The target is UPF0235 protein LFW2832_01006 from Candidatus Micrarchaeota.

Target sequence: MIILVSVVPDSKKFSISVKDNRLKIHLESPPENNKANVELITKLSKILGKKVQLISGHRSKHKKLAIDISEGEWNIFLKNI

Starting nanobody, numbered sequentially along the chain: QVQLQESGGGLVQAGDSLRLSCAASGRGYFVLAMGWFRQAPGKEREFVAGIAILDGSTHYADFVKGRFTISRDNVKNTVYLQMNSLKPEDTAVYYCAADVVALVGDTDEPIRYWGQGTQVTVSS

Structure prediction before any mutation:
């Protein structure tokens, strides 16, 4: 499933929230040297228990992710965060 | 903090049915799985049933043998344990458990929370 997220690197703490039915993710890592992207993929995969791949937006705050998750499961996740 | 609220325990006769409920509440956490454990007097706490919140997959202890069914309400982070064909051997305090991950700060390891327990007593 393709999921759109917004990220904020260089944050004090990692966090996930929902804004306008979309994930907003604060990452502790800096954007340089792919560090924020690695943190994003690793932590989101762990929270969902699903494989996460970055498809586009490697240098953008707006990213497309492929997540091995159904639409029903995704809606459950969004409603419970 | 995540809090677990159990309900539905009570005194019933052998062969009766009973439905337990457990609601998880709290902010800043995602509940990965919920389940039920039980503890009879003088015995160790033992697993009864569990359900994964995202995909709904279920797991049962062998002694359940199809008599109990766990289900979920994904809107309210609530799980139910339907207990049919109850036996005196099912008499125990039933504890709800939830495995959660934090959505803020350290999200690396799930944390397990426990309810206060609800008494189920099955008379012959």
């Amino acid at each position: 499933m393709i999921i759109l997220v917004s990220v904020v690197p260089d944050s004090k703490k990692f966090s996930i929230s929902v804004k306008d039915n979309r994930l907003k993710i604060h990452l502790e890592s800096p954007p340089e040297n792919n560090k924020a992207n690695v943190e994003l993929i690793t932590k989101l995969s762990k929270i969902l228990g699903k494989k996460v791949q970055l498809i586009s937006g490697h240098r953008s705050k707006h990213k497309k992710l492929a997540i091995d998750i159904s639409e029903g499961e995704w809606n459950i996740f969004l409603k419970n965060i | 903090q995540v809090q677990l609220q159990e309900s539905g325990g009570g005194l019933v006769q052998a062969g009766d049915s009973l439905r337990l409920s457990c609601a998880a509440s709290g902010r800043g956490y995602f509940v990965l799985a919920m389940g039920w454990f039980r503890q009879a007097p003088g015995k160790e706490r033992e697993f009864v049933a569990g359900i994964a919140i995202l995909d709904g997959s279920t797991h049962y202890a062998d002694f359940v043998k199809g008599r109990f069914t766990i289900s979920r309400d994904n809107v309210k982070n609530t799980v139910y344990l339907q207990m049919n064909s109850l036996k005196p051997e099912d008499t125990a305090v039933y504890y709800c458990a939830a495995d959660v991950v934090a959505l803020v700060g350290d999200t690396d390891e799930p944390i397990r929370y426990w309810g206060q327990g609800t008494q189920v007593t099955v008379s012959s």

All structures and binding outcomes here are computed, and none has been checked by experiment.

The first design pairs D55Y with D108W. The nanobody's Asp55, in CDR2, sits near the similarly charged target Glu73, while Asp108 in CDR3 grazes target Lys43 and Lys46. Is binding enhanced? No, it is predicted to be diminished, and the starting nanobody remains the current lead. The variant has no reliable pose to inspect, but two aromatic side chains may be a poor fit beside these charged residues.

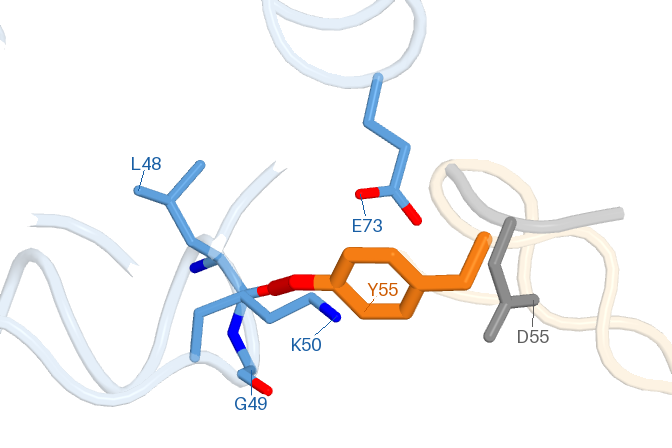
D55Y near target Leu48, Lys50 and Glu73, with the old side chain in gray, the new one in orange and target residues in blue. Throughout, dashed lines are the polar contacts of just the one model drawn; the description keeps to bonds found in a majority of the models.

Next come L54R and V101Y. Leu54 in CDR2 rests against target Leu48 and Phe77, and Val101 in CDR3 against target Ile47. Is this design at least as good as the current lead? No, its predicted binding falls far short. Its placement is uncertain, though a charge and a bulky ring could each disrupt these close hydrophobic contacts.

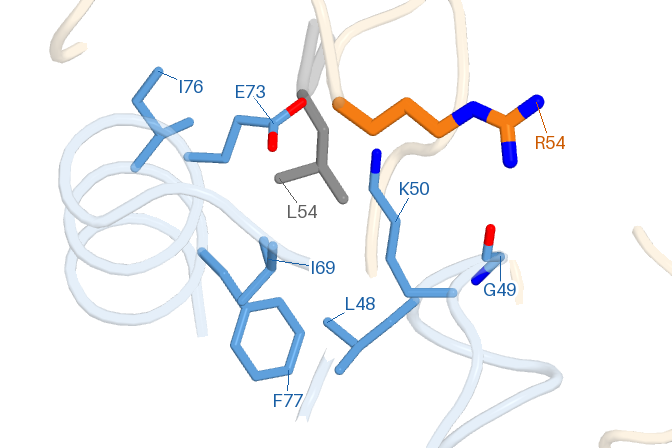
L54R laid onto the earlier pose, with target Leu48, Glu73, Ile76 and Phe77.

I53F, L103F and V104Q arrive together. Ile53 in CDR2 brushes target Ile76. In CDR3, Leu103 shares a backbone hydrogen bond with target Ile16 and leans on target Ile81, while Val104 meets target Ser15. Do these mutations hurt? Yes, predicted binding suffers badly. No dependable complex emerges, perhaps because larger side chains keep CDR3 from lying along the target's strand.

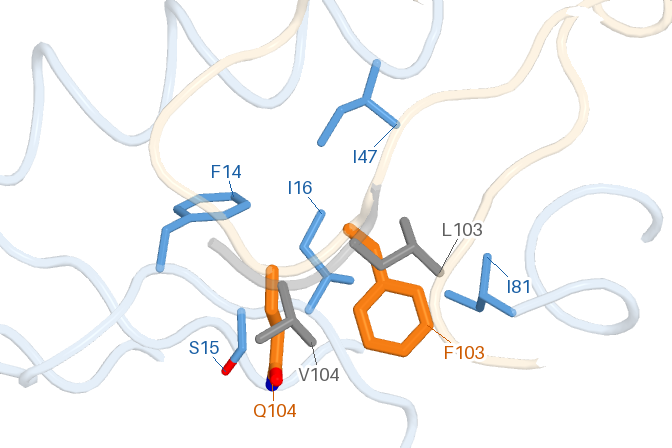
L103F and V104Q overlaid on the earlier pose, with target Phe14, Ser15, Ile16, Ile47 and Ile81.

D55S removes the nanobody's negative charge beside target Glu73, and V101I adds one carbon to the side chain touching target Ile47. Is complex formation favored or disfavored? Favored, according to the prediction, and this design becomes the current lead. Ser55 only skims Glu73, binder Ile101 reaches target Lys46 as well as Ile47, and binder Leu103 now meets Ile47 too. Fuller hydrophobic packing and reduced repulsion are both plausible reasons, which this design cannot separate.

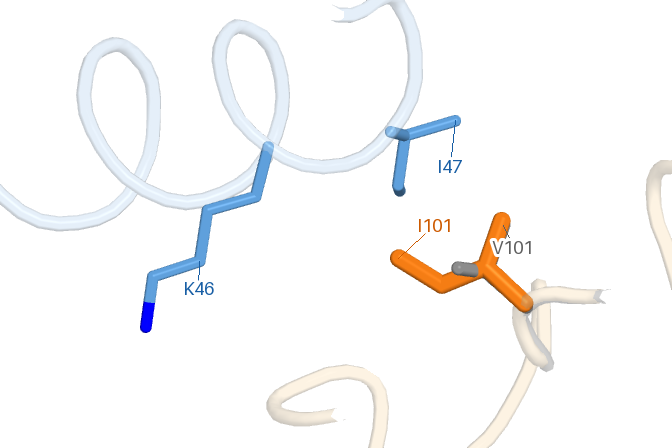
V101I beside target Lys46 and Ile47.

L32W and V104M enlarge two side chains: Leu32 in CDR1, which lightly touches target Ile47, and Val104 in CDR3, which lies against target Ser15. Does the pair enhance binding? No, computed binding is greatly diminished. The nanobody cannot be placed with confidence, so a lack of room for the larger residues is only a guess.

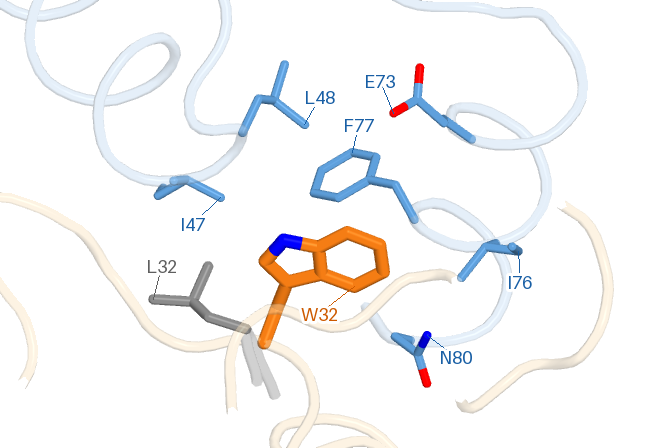
L32W with target Ile47, Leu48, Ile76 and Phe77.

F30Y adds a hydroxyl to the CDR1 ring nestled among target Phe77, Asn80 and Ile81. With it, D108L replaces the binder aspartate at the fringe of target Lys46. Does this design clear the bar set by the current lead? No, it is predicted to miss by a wide margin. There is no trustworthy pose, but burying a hydroxyl could be costly, as could losing a negative charge near lysine.

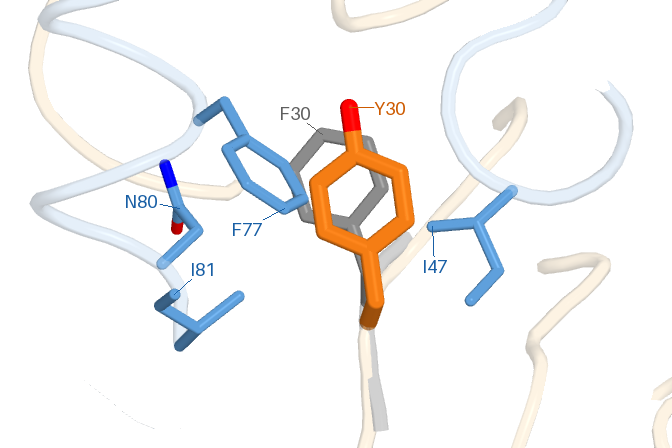
F30Y among target Ile47, Phe77, Asn80 and Ile81.

Now consider A52S and T107V. Ala52 in CDR2 has no lasting contact with the target, whereas Thr107 in CDR3 sits against target Phe14 and Ile47. Before these go on an order sheet, do they harm binding? No, they are predicted to help, and both join the current lead. Ser52 stays off the interface, and Val107 keeps the same two partners. Valine has roughly threonine's shape with a methyl in place of the hydroxyl, which probably suits these oily neighbors, although Ser52 may contribute indirectly.

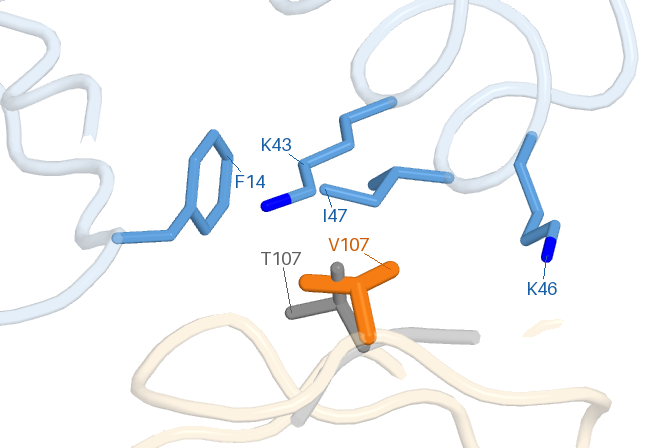
T107V with target Phe14, Lys43, Lys46 and Ile47.

L32P, D99S and A102S alter the margins of the interface. Binder Leu32 and Ala102 just reach target Ile47, and Asp99 in CDR3 has no consistent partner on the target. Does the trio favor or disfavor the complex? It favors it in the model, and all three mutations are carried forward. Pro32 and Ser99 make no steady contacts, Ser102 still only grazes Ile47, and binder Val104 loses its packing against target Ser15. The contacts do not explain the gain; a change in loop shape is one possibility.

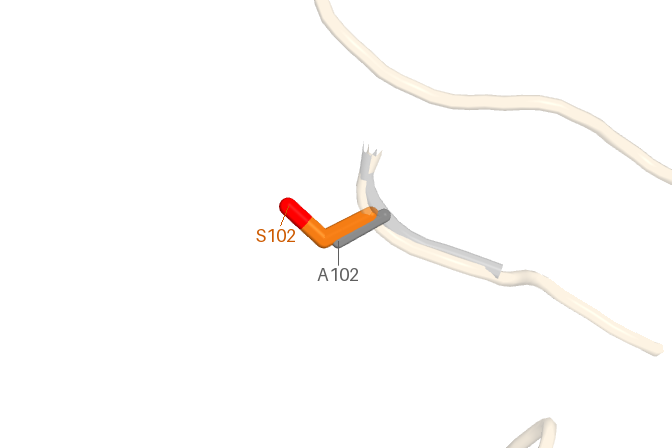
A102S, with no target residue close enough to be drawn.

S102N and V104T both fall in CDR3, where Ser102 skims target Ile47 and Val104 now rests on target Lys13. Is binding enhanced by this variant? No, it is expected to be sharply diminished. The model settles on no clear pose. Threonine's hydroxyl may sit poorly against the hydrocarbon part of the lysine, or asparagine may disturb the loop.

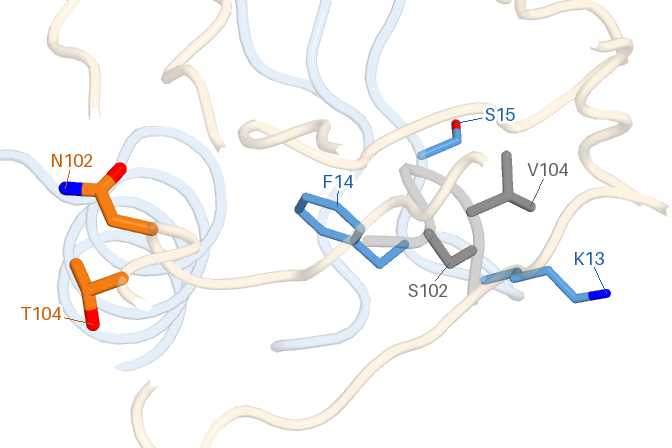
V104T and S102N placed on the earlier pose, with target Lys13, Phe14 and Ser15.

G105I and V107K lie further along CDR3. Gly105 forms a backbone-to-backbone hydrogen bond with target Phe14. In the current lead, Val107 contacts target Phe14, Lys43, Lys46 and Ile47, and its backbone hydrogen-bonds to Lys46. Does the variant at least match the current lead? No, it falls well short in the prediction. Its binding mode is unresolved, but isoleucine may not tolerate the backbone shape that glycine allows, and the new lysine would bring positive charge toward two target lysines.

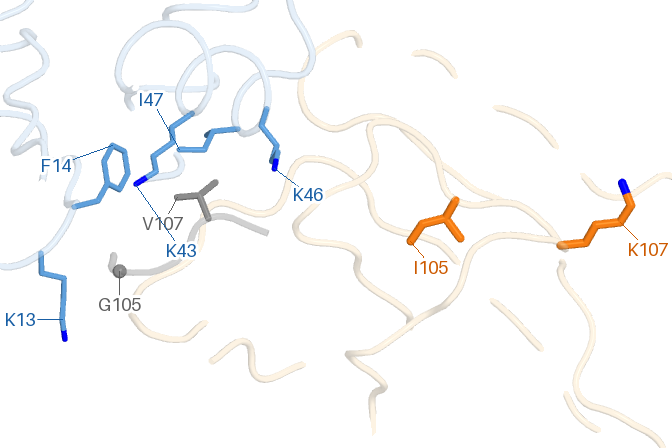
V107K and G105I superimposed on the earlier pose, with target Lys13, Phe14, Lys43, Lys46 and Ile47.

S52R and S55D put opposite charges into CDR2, where Ser52 makes no regular target contact and Ser55 brushes target Glu73. Does binding suffer? No, the pair is predicted to be essentially neutral, and the current lead is kept. Arg52 finds no stable partner on the target, while Asp55 again sits near the negative Glu73. Either that repulsion is mild or the arginine offsets it.

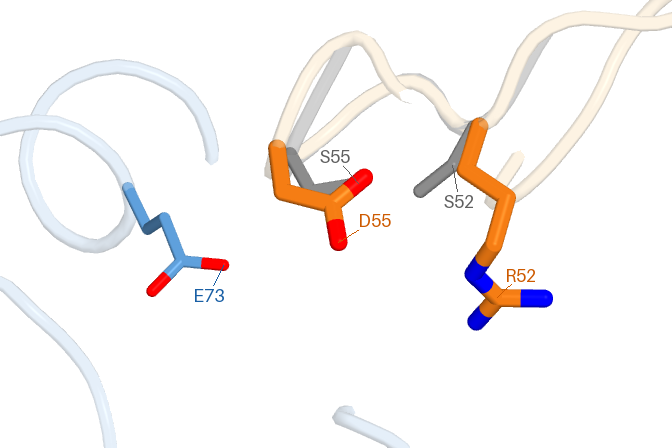
S55D and S52R with target Glu73.

Y29T and I53T replace two peripheral residues with threonine. Tyr29 in CDR1 lightly touches target Asn80 and Ile81, and Ile53 in CDR2 does the same to target Ile76 and Asn80. Is formation of the complex favored or disfavored? Strongly disfavored, the model says, and it offers no convincing pose. Such faint contacts hardly account for the loss, so one or both residues may help support the loops.

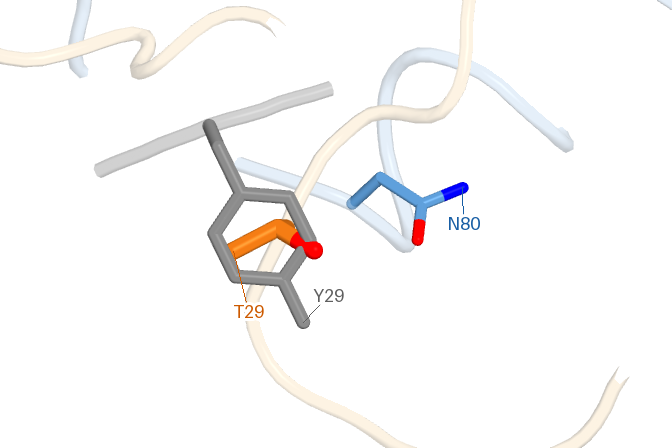
Y29T near target Asn80.

The next design combines S52V with two reversions, S102A and V107T. Binder Ser52 is off the interface, Ser102 grazes target Ile47, and Val107 is tucked among target Phe14, Lys43, Lys46 and Ile47. Do the changes enhance binding? No, modelled binding is much diminished. Thr107 keeps Phe14 and Ile47 but loses both lysines, including the hydrogen bond to Lys46, and neither Val52 nor Ala102 holds a contact. Binder Val104 regains target Ser15, and binder Asp106 no longer sits close to the negative target Glu28, but that is not enough. The weaker grip at 107 is a likely cause, though it is not isolated here.

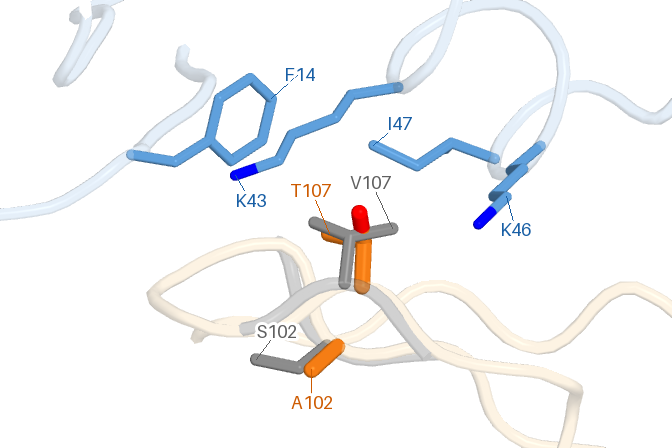
V107T and S102A with target Phe14, Lys43, Lys46 and Ile47.

Y29L and S55V install aliphatic side chains where binder Tyr29 skims target Asn80 and Ile81, and binder Ser55 skims target Glu73. Does this design measure up to the current lead? No, its predicted binding is far weaker. Leu29 brushes only Asn80, and Val55 stays at the edge of Glu73. The larger changes are elsewhere: binder Leu54 trades target Ile76 and Phe77 for Leu48, binder Ile53 settles against Ile76, and binder Val107 loses its hydrogen bond to target Lys46. This suggests that mutations at the rim can shift how the whole nanobody sits.

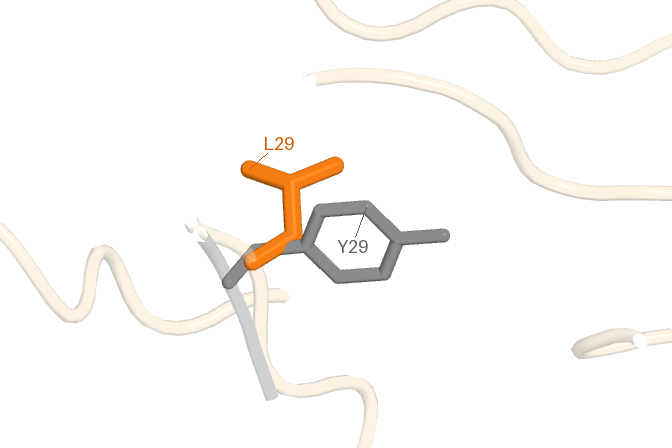
Y29L, with no target residue near enough to be shown.

F30L removes the binder ring that lies against target Phe77, Asn80 and Ile81, while V104F puts a ring where binder Val104 meets target Lys13. Would ordering this pair cost any binding? Yes, a great deal, by prediction. No reliable arrangement is found. Leucine may underfill the space at 30, and phenylalanine may be too large at 104.

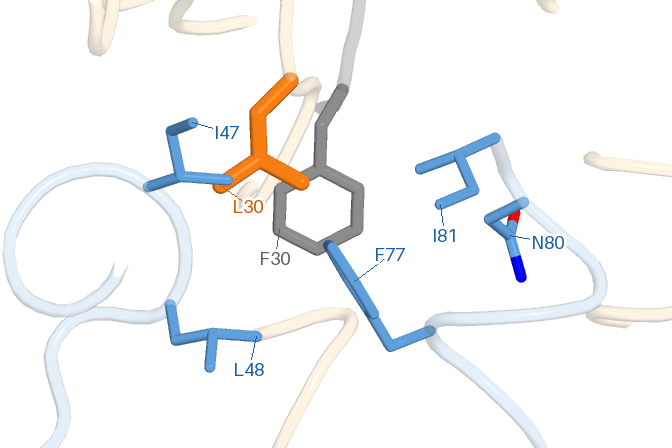
F30L laid onto the earlier pose, with target Ile47, Leu48, Phe77, Asn80 and Ile81.

S55D, I101V and V107T restore three starting residues. Binder Ser55 grazes target Glu73, Ile101 presses on target Ile47, and Val107 spans target Phe14, Lys43, Lys46 and Ile47. Do the reversions favor or disfavor the complex? They are predicted to disfavor it heavily. Asp55 now lies against the like-charged Glu73, Val101 retains Ile47, and Thr107 again loses the lysine contacts and the hydrogen bond. Binder Asp106 also moves clear of target Glu28. Since Asp55 is tolerated alongside Arg52, and both designs restoring Thr107 do badly, position 107 is a reasonable suspect, though all three may matter.

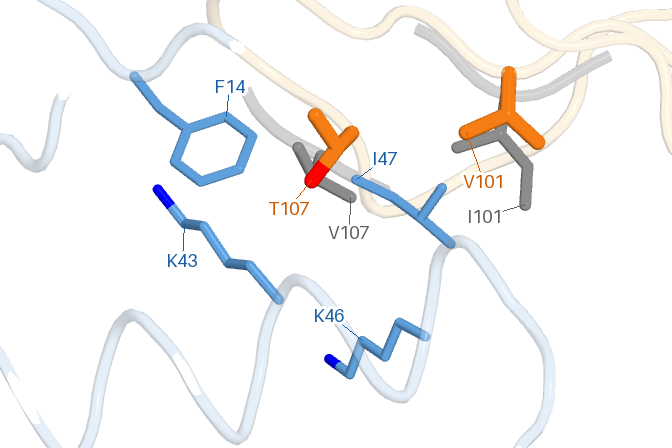
V107T and I101V with target Phe14, Lys43, Lys46 and Ile47.

The best design overall is the eighth, carrying L32P, A52S, D55S, D99S, V101I, A102S and T107V. It is predicted to bind far better than the starting nanobody, with moderate confidence in the modelled interface.

Final sequence: QVQLQESGGGLVQAGDSLRLSCAASGRGYFVPAMGWFRQAPGKEREFVAGISILSGSTHYADFVKGRFTISRDNVKNTVYLQMNSLKPEDTAVYYCAASVISLVGDVDEPIRYWGQGTQVTVSS

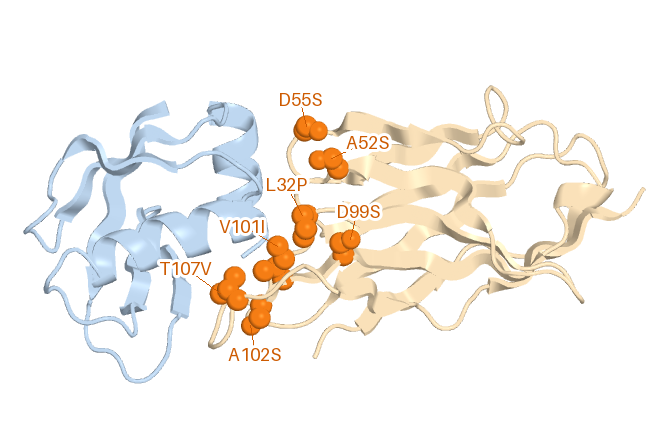
The final complex, with the target in pale blue, the binder in pale orange and side chains that differ from the start as orange spheres.

For this target, the predictions favor closely fitted hydrophobic side chains on two neighboring patches. On one, binder Phe30 covers target Phe77, Asn80 and Ile81, and binder Leu54 meets target Glu73, Ile76 and Phe77. Framework Asn74 adds contact with Ile76 and a backbone hydrogen bond to Asn80. On the other, the binder's aliphatic Ile101, Leu103 and Val107 converge on target Ile47. CDR3 also pairs its backbone with the target's, through Leu103 to target Ile16 and Gly105 to target Phe14, with a compact Val104 between them.

Because every design changes several residues, advice on single positions remains an inference. The predictions favor keeping binder Tyr29, Phe30, Ile53, Leu54, Leu103, Val104 and Gly105, with isoleucine at 101, valine at 107 and a small serine at 55, where aspartate is sometimes tolerated. They argue against adding charges or hydroxyls to the hydrophobic contacts, crowding CDR3 with aromatic rings, and assuming that a residue with little target contact is free to change.